Client: Which surface of this DsrE family protein does my nanobody cover?

Target: MKHLVVLWKTSNLTDINELVFPYIYNSKIKKWWDEVEVIIWGDSQRAIYENVVVQNNIKKMMEAGVMFHACKKCAEDLCLIDFLESQNIDVQYTGVLLTERLQSDAKVITF

Starting nanobody: EVQLVESGGGVVQPGGSLRLSCVASRISIRNYQMAWYRQTPGNQRDWLATITTNGGTYYADSVKGRFTVSRDNAKNTVYLQMNSLRPEDTALYYCRDQRGLYWGQGTLVTVSS

Predicted starting complex, target first:
């Protein structure tokens, strides 16, 4: 099974809209990868909060079968837990998840 | 070892309904995002629906409006309510935890006139 994990950190809207999201979406839709999983780690959560276009594109990707996990510690620090949950984005502690993926056959990339 | 056991499949006519269950053991689902998939012979498993740890839900376009995912954390169980079934929904249905490491044997749904 070809499993992509994207550790998404950047809050730069140009990179998000022109590089990060297009790769994630195409990876799933064009079946370049069997599973596509995104960890929303750090200031990327603020970019979600501040930008409806980012929110709408995440919804589109979730509805294509991309799995999103927002880092709960990051969300606590940014006071965004309730907001992220209101967007149907899963919020959990992601350190164990990331470690398991790095120790597996999954391919992990950071943006 | 985590085990996920799917049940509730069967034979129904087009337009019918079924409720699938997925009982987990050796993992508490309250801490995990859970999902349903289906598979036809010779094809990859297709994602259908996801329910987050907080009860948020989202669906593939092919089933949106017809299928509803839910969870009962006290029973360690995830459900898929399937309404308005079509012959194209005939498949083996699987649930999956967010770790994605384990697949059960699935439960067969056959929709035929």

Consultant: It covers a patch of strands, loops and helices, with acidic residues such as the target's Glu35, Glu85 and Asp90 alongside its nonpolar Met62 and Met67. Numbering is sequential along each chain, not an antibody scheme. All structures and outcomes here are computed, so each verdict reflects a predicted interface rather than an assay.

Client: What does p.Asn54Tyr do in the nanobody's CDR2?

Consultant: It gives a large predicted loss against the starting design. Asn54 hydrogen-bonds to and rests against target Glu85, whereas the mutant cannot be placed reliably. The ring may be too bulky here.

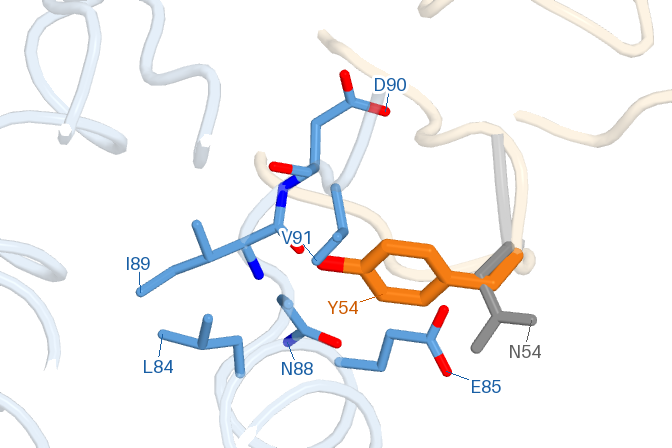
Overlay of p.Asn54Tyr near target Glu85, with the old side chain gray, the new one orange and target residues blue. The close-ups each come from a single predicted structure, whose polar contacts are dashed; only those that persist from model to model count as bonds in the text.

Client: And p.Thr52Lys, in the same loop?

Consultant: That is predicted to be very harmful. Thr52 sits against target Asp90, and with lysine no dependable binding arrangement emerges. Opposite charge is apparently not enough, perhaps because the side chain is too long.

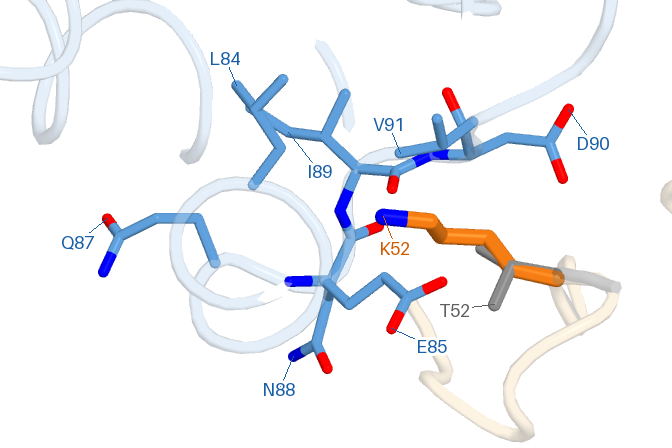
Overlay of p.Thr52Lys near target Asn88 and Asp90.

Client: How about p.Arg96Tyr in CDR3?

Consultant: A predicted loss. Arg96 touches target Met1 and forms a salt bridge with Glu35. Tyrosine lies against the target's Glu35 and Met67 but cannot supply the charge pairing, which probably matters more.

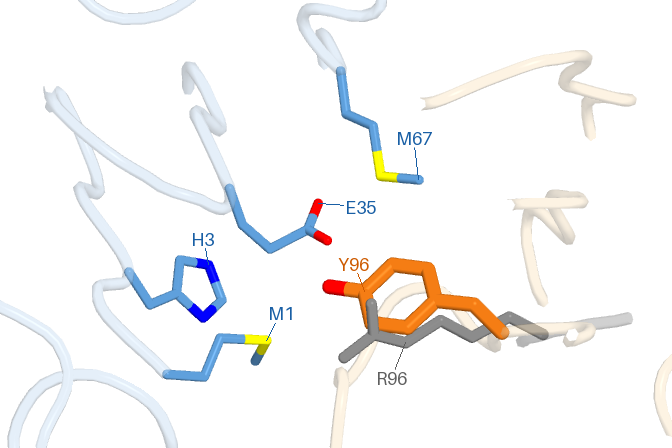
Substitution p.Arg96Tyr beside target Met1, Glu35 and Met67.

Client: What about p.Gly56Tyr in CDR2?

Consultant: It is predicted to be harmful. Glycine only grazes target Asn88. Tyrosine makes fuller contact, but binder Lys64 loses its salt bridge with target Glu63, suggesting that the ring shifts the fit.

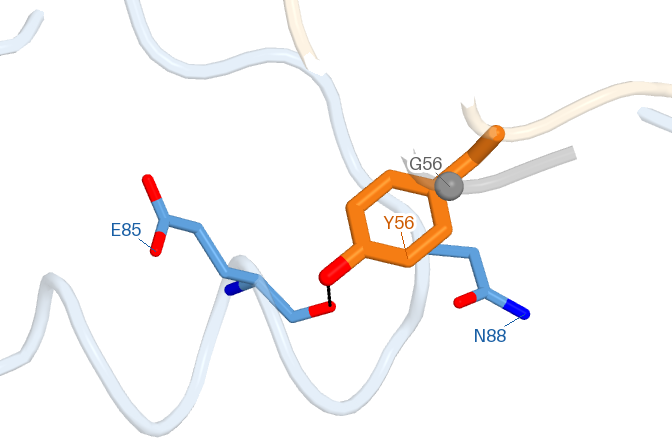
Substitution p.Gly56Tyr beside target Glu85 and Asn88.

Client: How does p.Tyr58Phe fare, also in CDR2?

Consultant: The prediction is a loss. Tyr58 leans on target Met62, and the mutant's placement is uncertain. Only a hydroxyl is removed, and the contacts do not explain its importance.

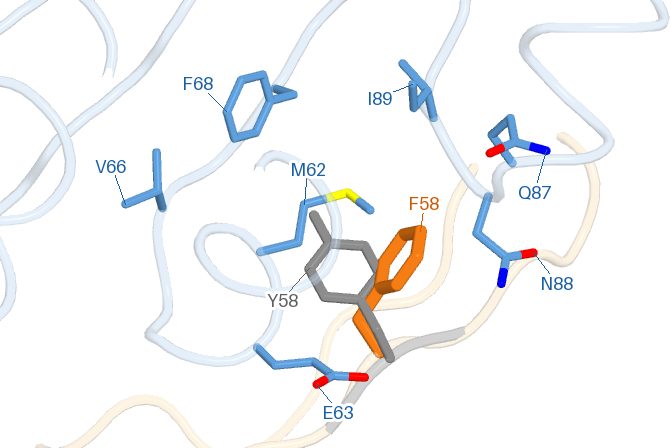
Overlay of p.Tyr58Phe near target Met62 and Glu63.

Client: And p.Asn54Gln?

Consultant: A predicted gain, making this the best design so far. Glutamine gives up the hydrogen bond to target Glu85 but stays against it, and bonds to the backbone of target Val91. Its extra carbon plausibly supplies the reach.

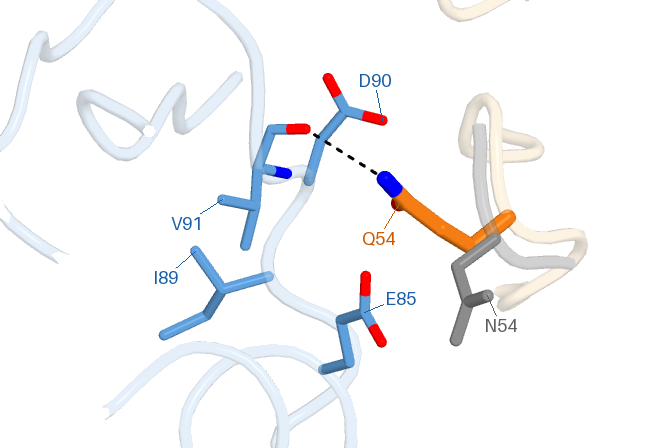
Substitution p.Asn54Gln beside target Glu85 and Val91.

Client: With Gln54 in place, what does p.Thr50Tyr do in CDR2?

Consultant: It is predicted to be harmful. Threonine just brushes target Met67, while tyrosine contacts the target's Met62, Gly65 and Met67 and hydrogen-bonds to its Val66 backbone. However, binder Thr52 leaves target Asp90 and Gln54 loses its backbone partner, so the ring may displace the loop.

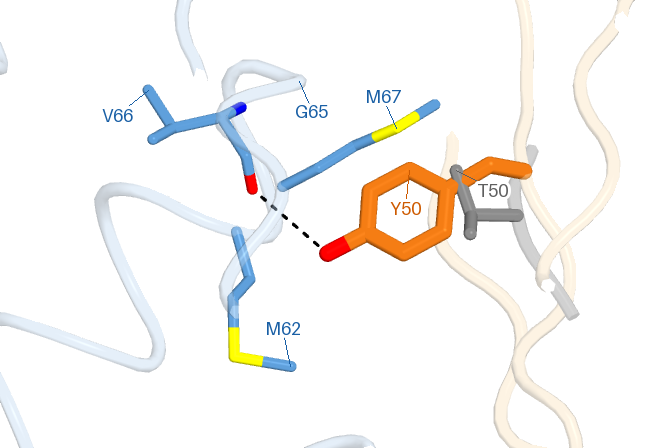
Substitution p.Thr50Tyr beside target Met62, Val66 and Met67.

Client: What of p.Gly56Phe?

Consultant: This brings a predicted loss against the best design so far. Like tyrosine, phenylalanine settles against target Asn88, and here binder Gln54 loses its bond to target Val91. Either ring seems to disturb contacts that glycine allows.

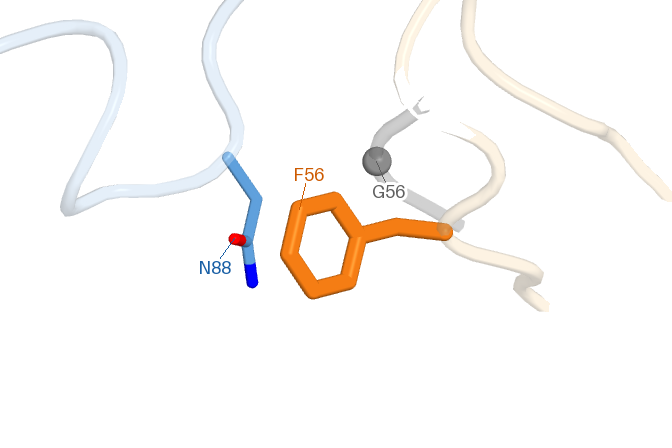
Substitution p.Gly56Phe beside target Asn88.

Client: And p.Gln54Val?

Consultant: The predicted loss is large, with no trustworthy model of the complex. Valine's branched, nonpolar side chain cannot hydrogen-bond to the target's Val91 backbone or Glu85. Together with the tyrosine result, this suggests a preference for an amide.

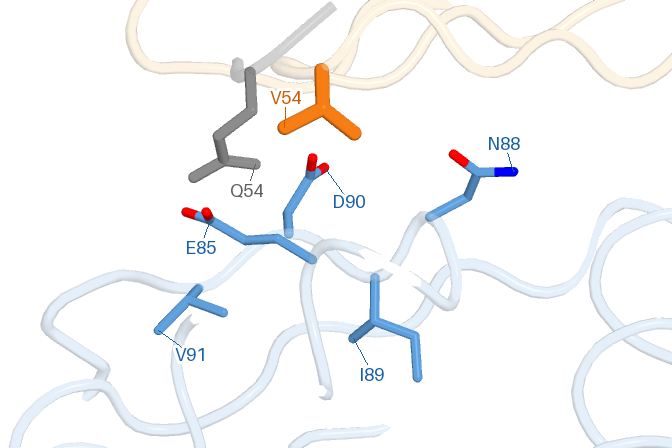
Substitution p.Gln54Val near target Glu85 and Val91.

Client: How does p.Tyr58Lys compare?

Consultant: It is predicted to be very harmful. The ring that covers target Met62 is gone, and the mutant's position is unresolved. Lysine probably suits methionine poorly, though the phenylalanine result shows that a ring alone is insufficient.

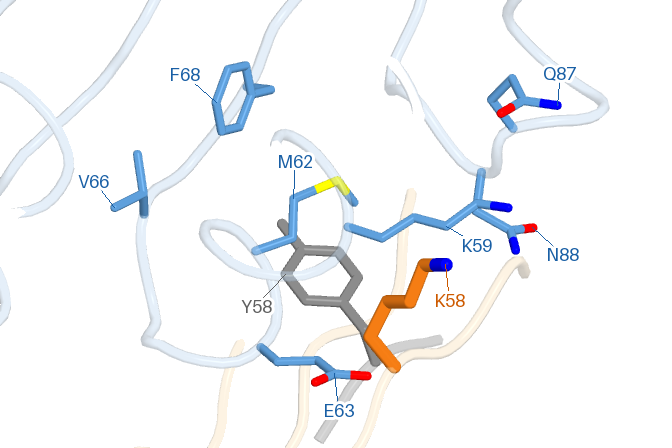
Substitution p.Tyr58Lys near target Met62 and Glu63.

Client: What happens with p.Thr52Tyr?

Consultant: A large predicted loss. The side chain trades target Asp90 for Met62, and binder Gln54 loses its bond to target Val91. As with lysine, size is the likely problem.

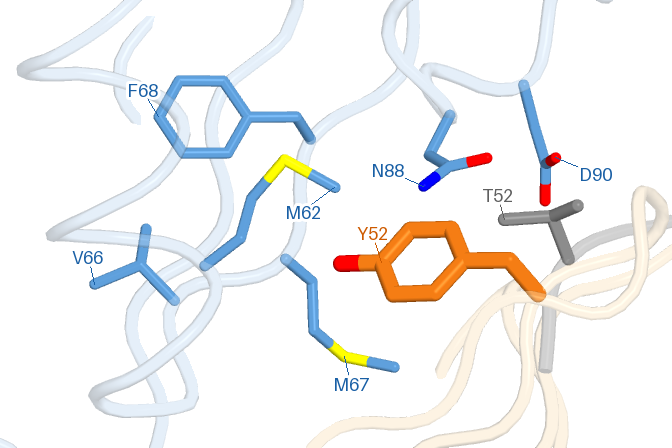
Substitution p.Thr52Tyr beside target Met62 and Asp90.

Client: And p.Gln98Leu in CDR3?

Consultant: It is predicted to be helpful and joins Gln54 in the best design so far. Glutamine touches target His69 and hydrogen-bonds to the target's Gln92 and Arg101. Leucine instead nestles against target Met67, while binder Arg99 and Leu101 pick up contacts with target Arg101. The nonpolar pairing may outweigh the lost bonds, including that of binder Tyr37 to target Glu35.

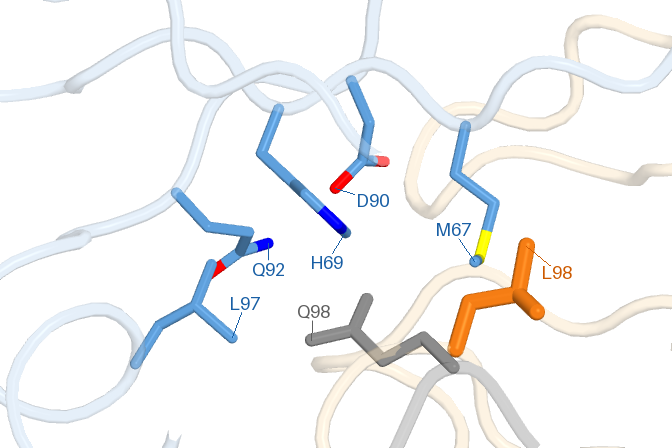
Substitution p.Gln98Leu beside target Met67, His69 and Gln92.

Client: What about p.Gln33Val in CDR1?

Consultant: Here the prediction is a large loss. Gln33 hydrogen-bonds to the target's His69 and Phe68 backbone and lies against its Asp90. The mutant has no convincing docked position, plausibly because valine lacks both the reach and the polar groups.

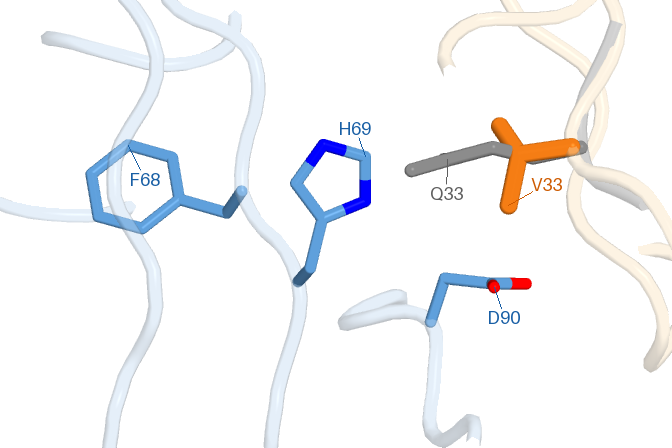
Overlay of p.Gln33Val near target Phe68, His69 and Asp90.

Client: How does p.Arg99Tyr fare in CDR3?

Consultant: A predicted gain, so Tyr99 is carried forward too. It keeps arginine's contact with target Leu97 and the backbone hydrogen bond to target Arg101. It also lies against target Gln92 and bonds to the target's Tyr93 backbone, so both ring and hydroxyl appear useful.

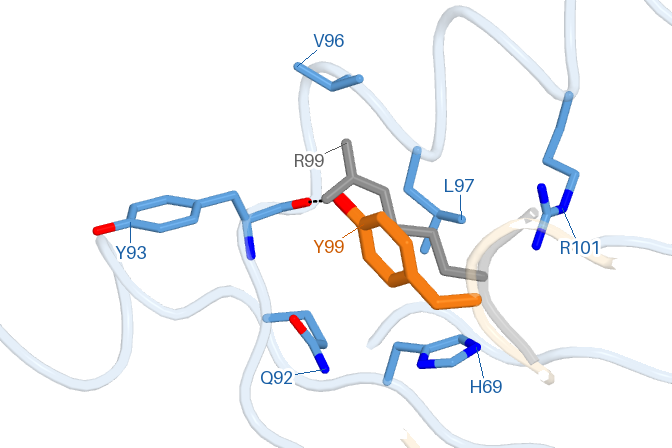
Substitution p.Arg99Tyr beside target Gln92, Tyr93, Leu97 and Arg101.

Client: And p.Ser28Ile in CDR1?

Consultant: That is predicted to be harmful. Neither residue contacts the target consistently, so the interface offers no explanation.

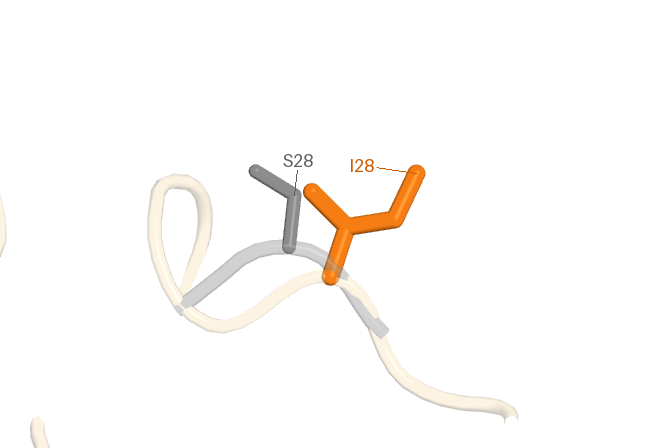
Substitution p.Ser28Ile, with no target residue close enough to draw.

Client: What does p.Arg96Tyr do in the best design so far?

Consultant: This time the predicted loss is large. The salt bridge to target Glu35 disappears, and tyrosine scarcely reaches target Met67. With binder Tyr37 no longer bonded to Glu35, arginine may matter even more.

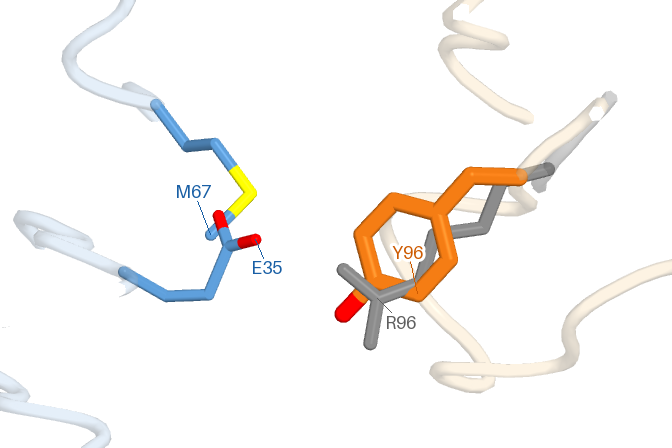
Substitution p.Arg96Tyr near target Glu35 and Met67.

Client: How about p.Thr53Lys in CDR2?

Consultant: It is predicted to be harmless, with no real change, and is not kept. A hydrogen bond to target Asp90 gives way to one with the target's Val91 backbone, apparently an even exchange.

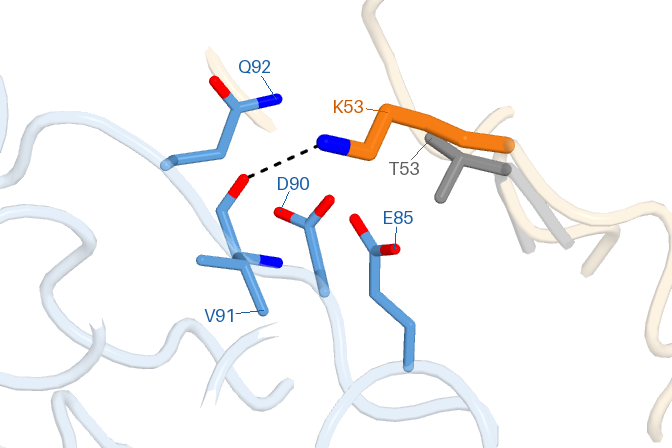
Substitution p.Thr53Lys beside target Asp90 and Val91.

Client: And p.Thr52Arg?

Consultant: A large loss is predicted. In this design threonine hydrogen-bonds to target Asn88. Arginine instead presses against the target's Met62 and Asn88 and bonds to its Val66 backbone. Since lysine and tyrosine also fare badly, the position probably needs something small.

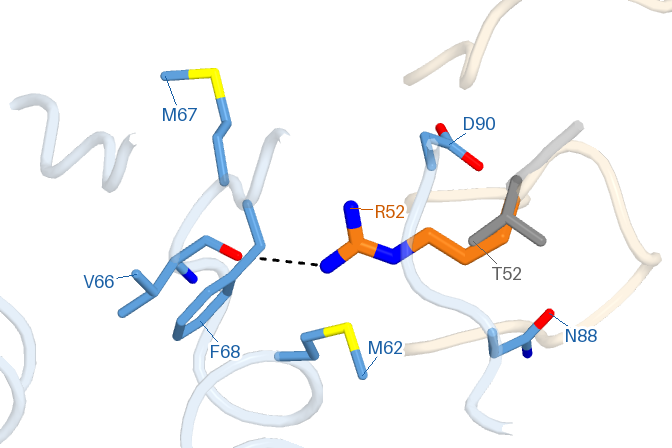
Substitution p.Thr52Arg beside target Met62, Val66 and Asn88.

Client: What does p.Gln54Asn do?

Consultant: It gives a predicted gain and is kept. In this design Gln54 merely rests against target Glu85, without its earlier bond to Val91, while asparagine restores the hydrogen bond to Glu85. Which amide is preferred seems to depend on the rest of the interface.

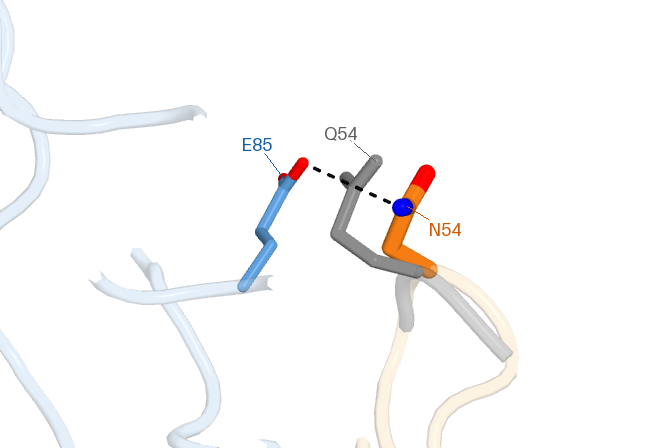
Overlay of p.Gln54Asn beside target Glu85.

Client: Which design is best overall?

Consultant: The one carrying p.Gln98Leu and p.Arg99Tyr, with position 54 back at asparagine. It shows a large predicted gain over the start, and its interface is modelled with confidence.

Final nanobody: EVQLVESGGGVVQPGGSLRLSCVASRISIRNYQMAWYRQTPGNQRDWLATITTNGGTYYADSVKGRFTVSRDNAKNTVYLQMNSLRPEDTALYYCRDLYGLYWGQGTLVTVSS

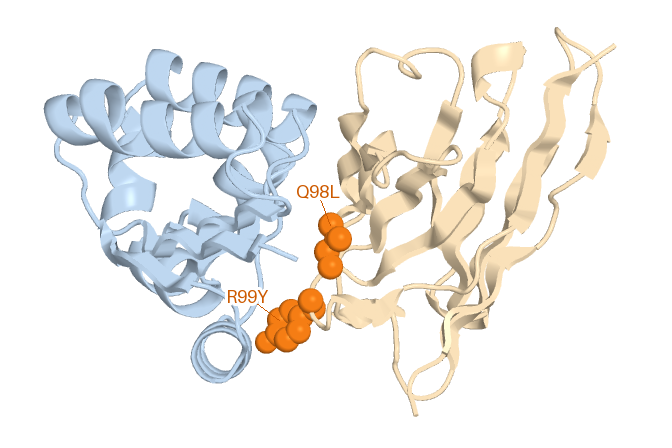
The final complex, with the target pale blue, the binder pale orange and side chains differing from the start as orange spheres.

Client: So what does this target want from a binder?

Consultant: The predictions favor a mix of polar anchors and well-placed nonpolar contacts. In CDR3, that means Arg96 pairing with target Glu35, Leu98 against target Met67, and Tyr99 lying on the target's Gln92 and Leu97 while bonding to its backbone. In CDR1, they favor the long, polar Gln33 reaching target Phe68 and His69. In CDR2, they favor a small Thr52 by target Asp90, an amide at 54 by target Glu85, and Tyr58, hydroxyl included, on target Met62. Binder position 53 tolerates threonine or lysine.

They disfavor large side chains at binder position 52, aromatic rings at 50, 54 and 56, valine at 33 or 54, isoleucine at 28, and trading the charge at 96 for a ring. Extra contacts from a bulky residue often come with losses elsewhere, so the predictions favor substitutions that add contact while leaving the main anchors in place.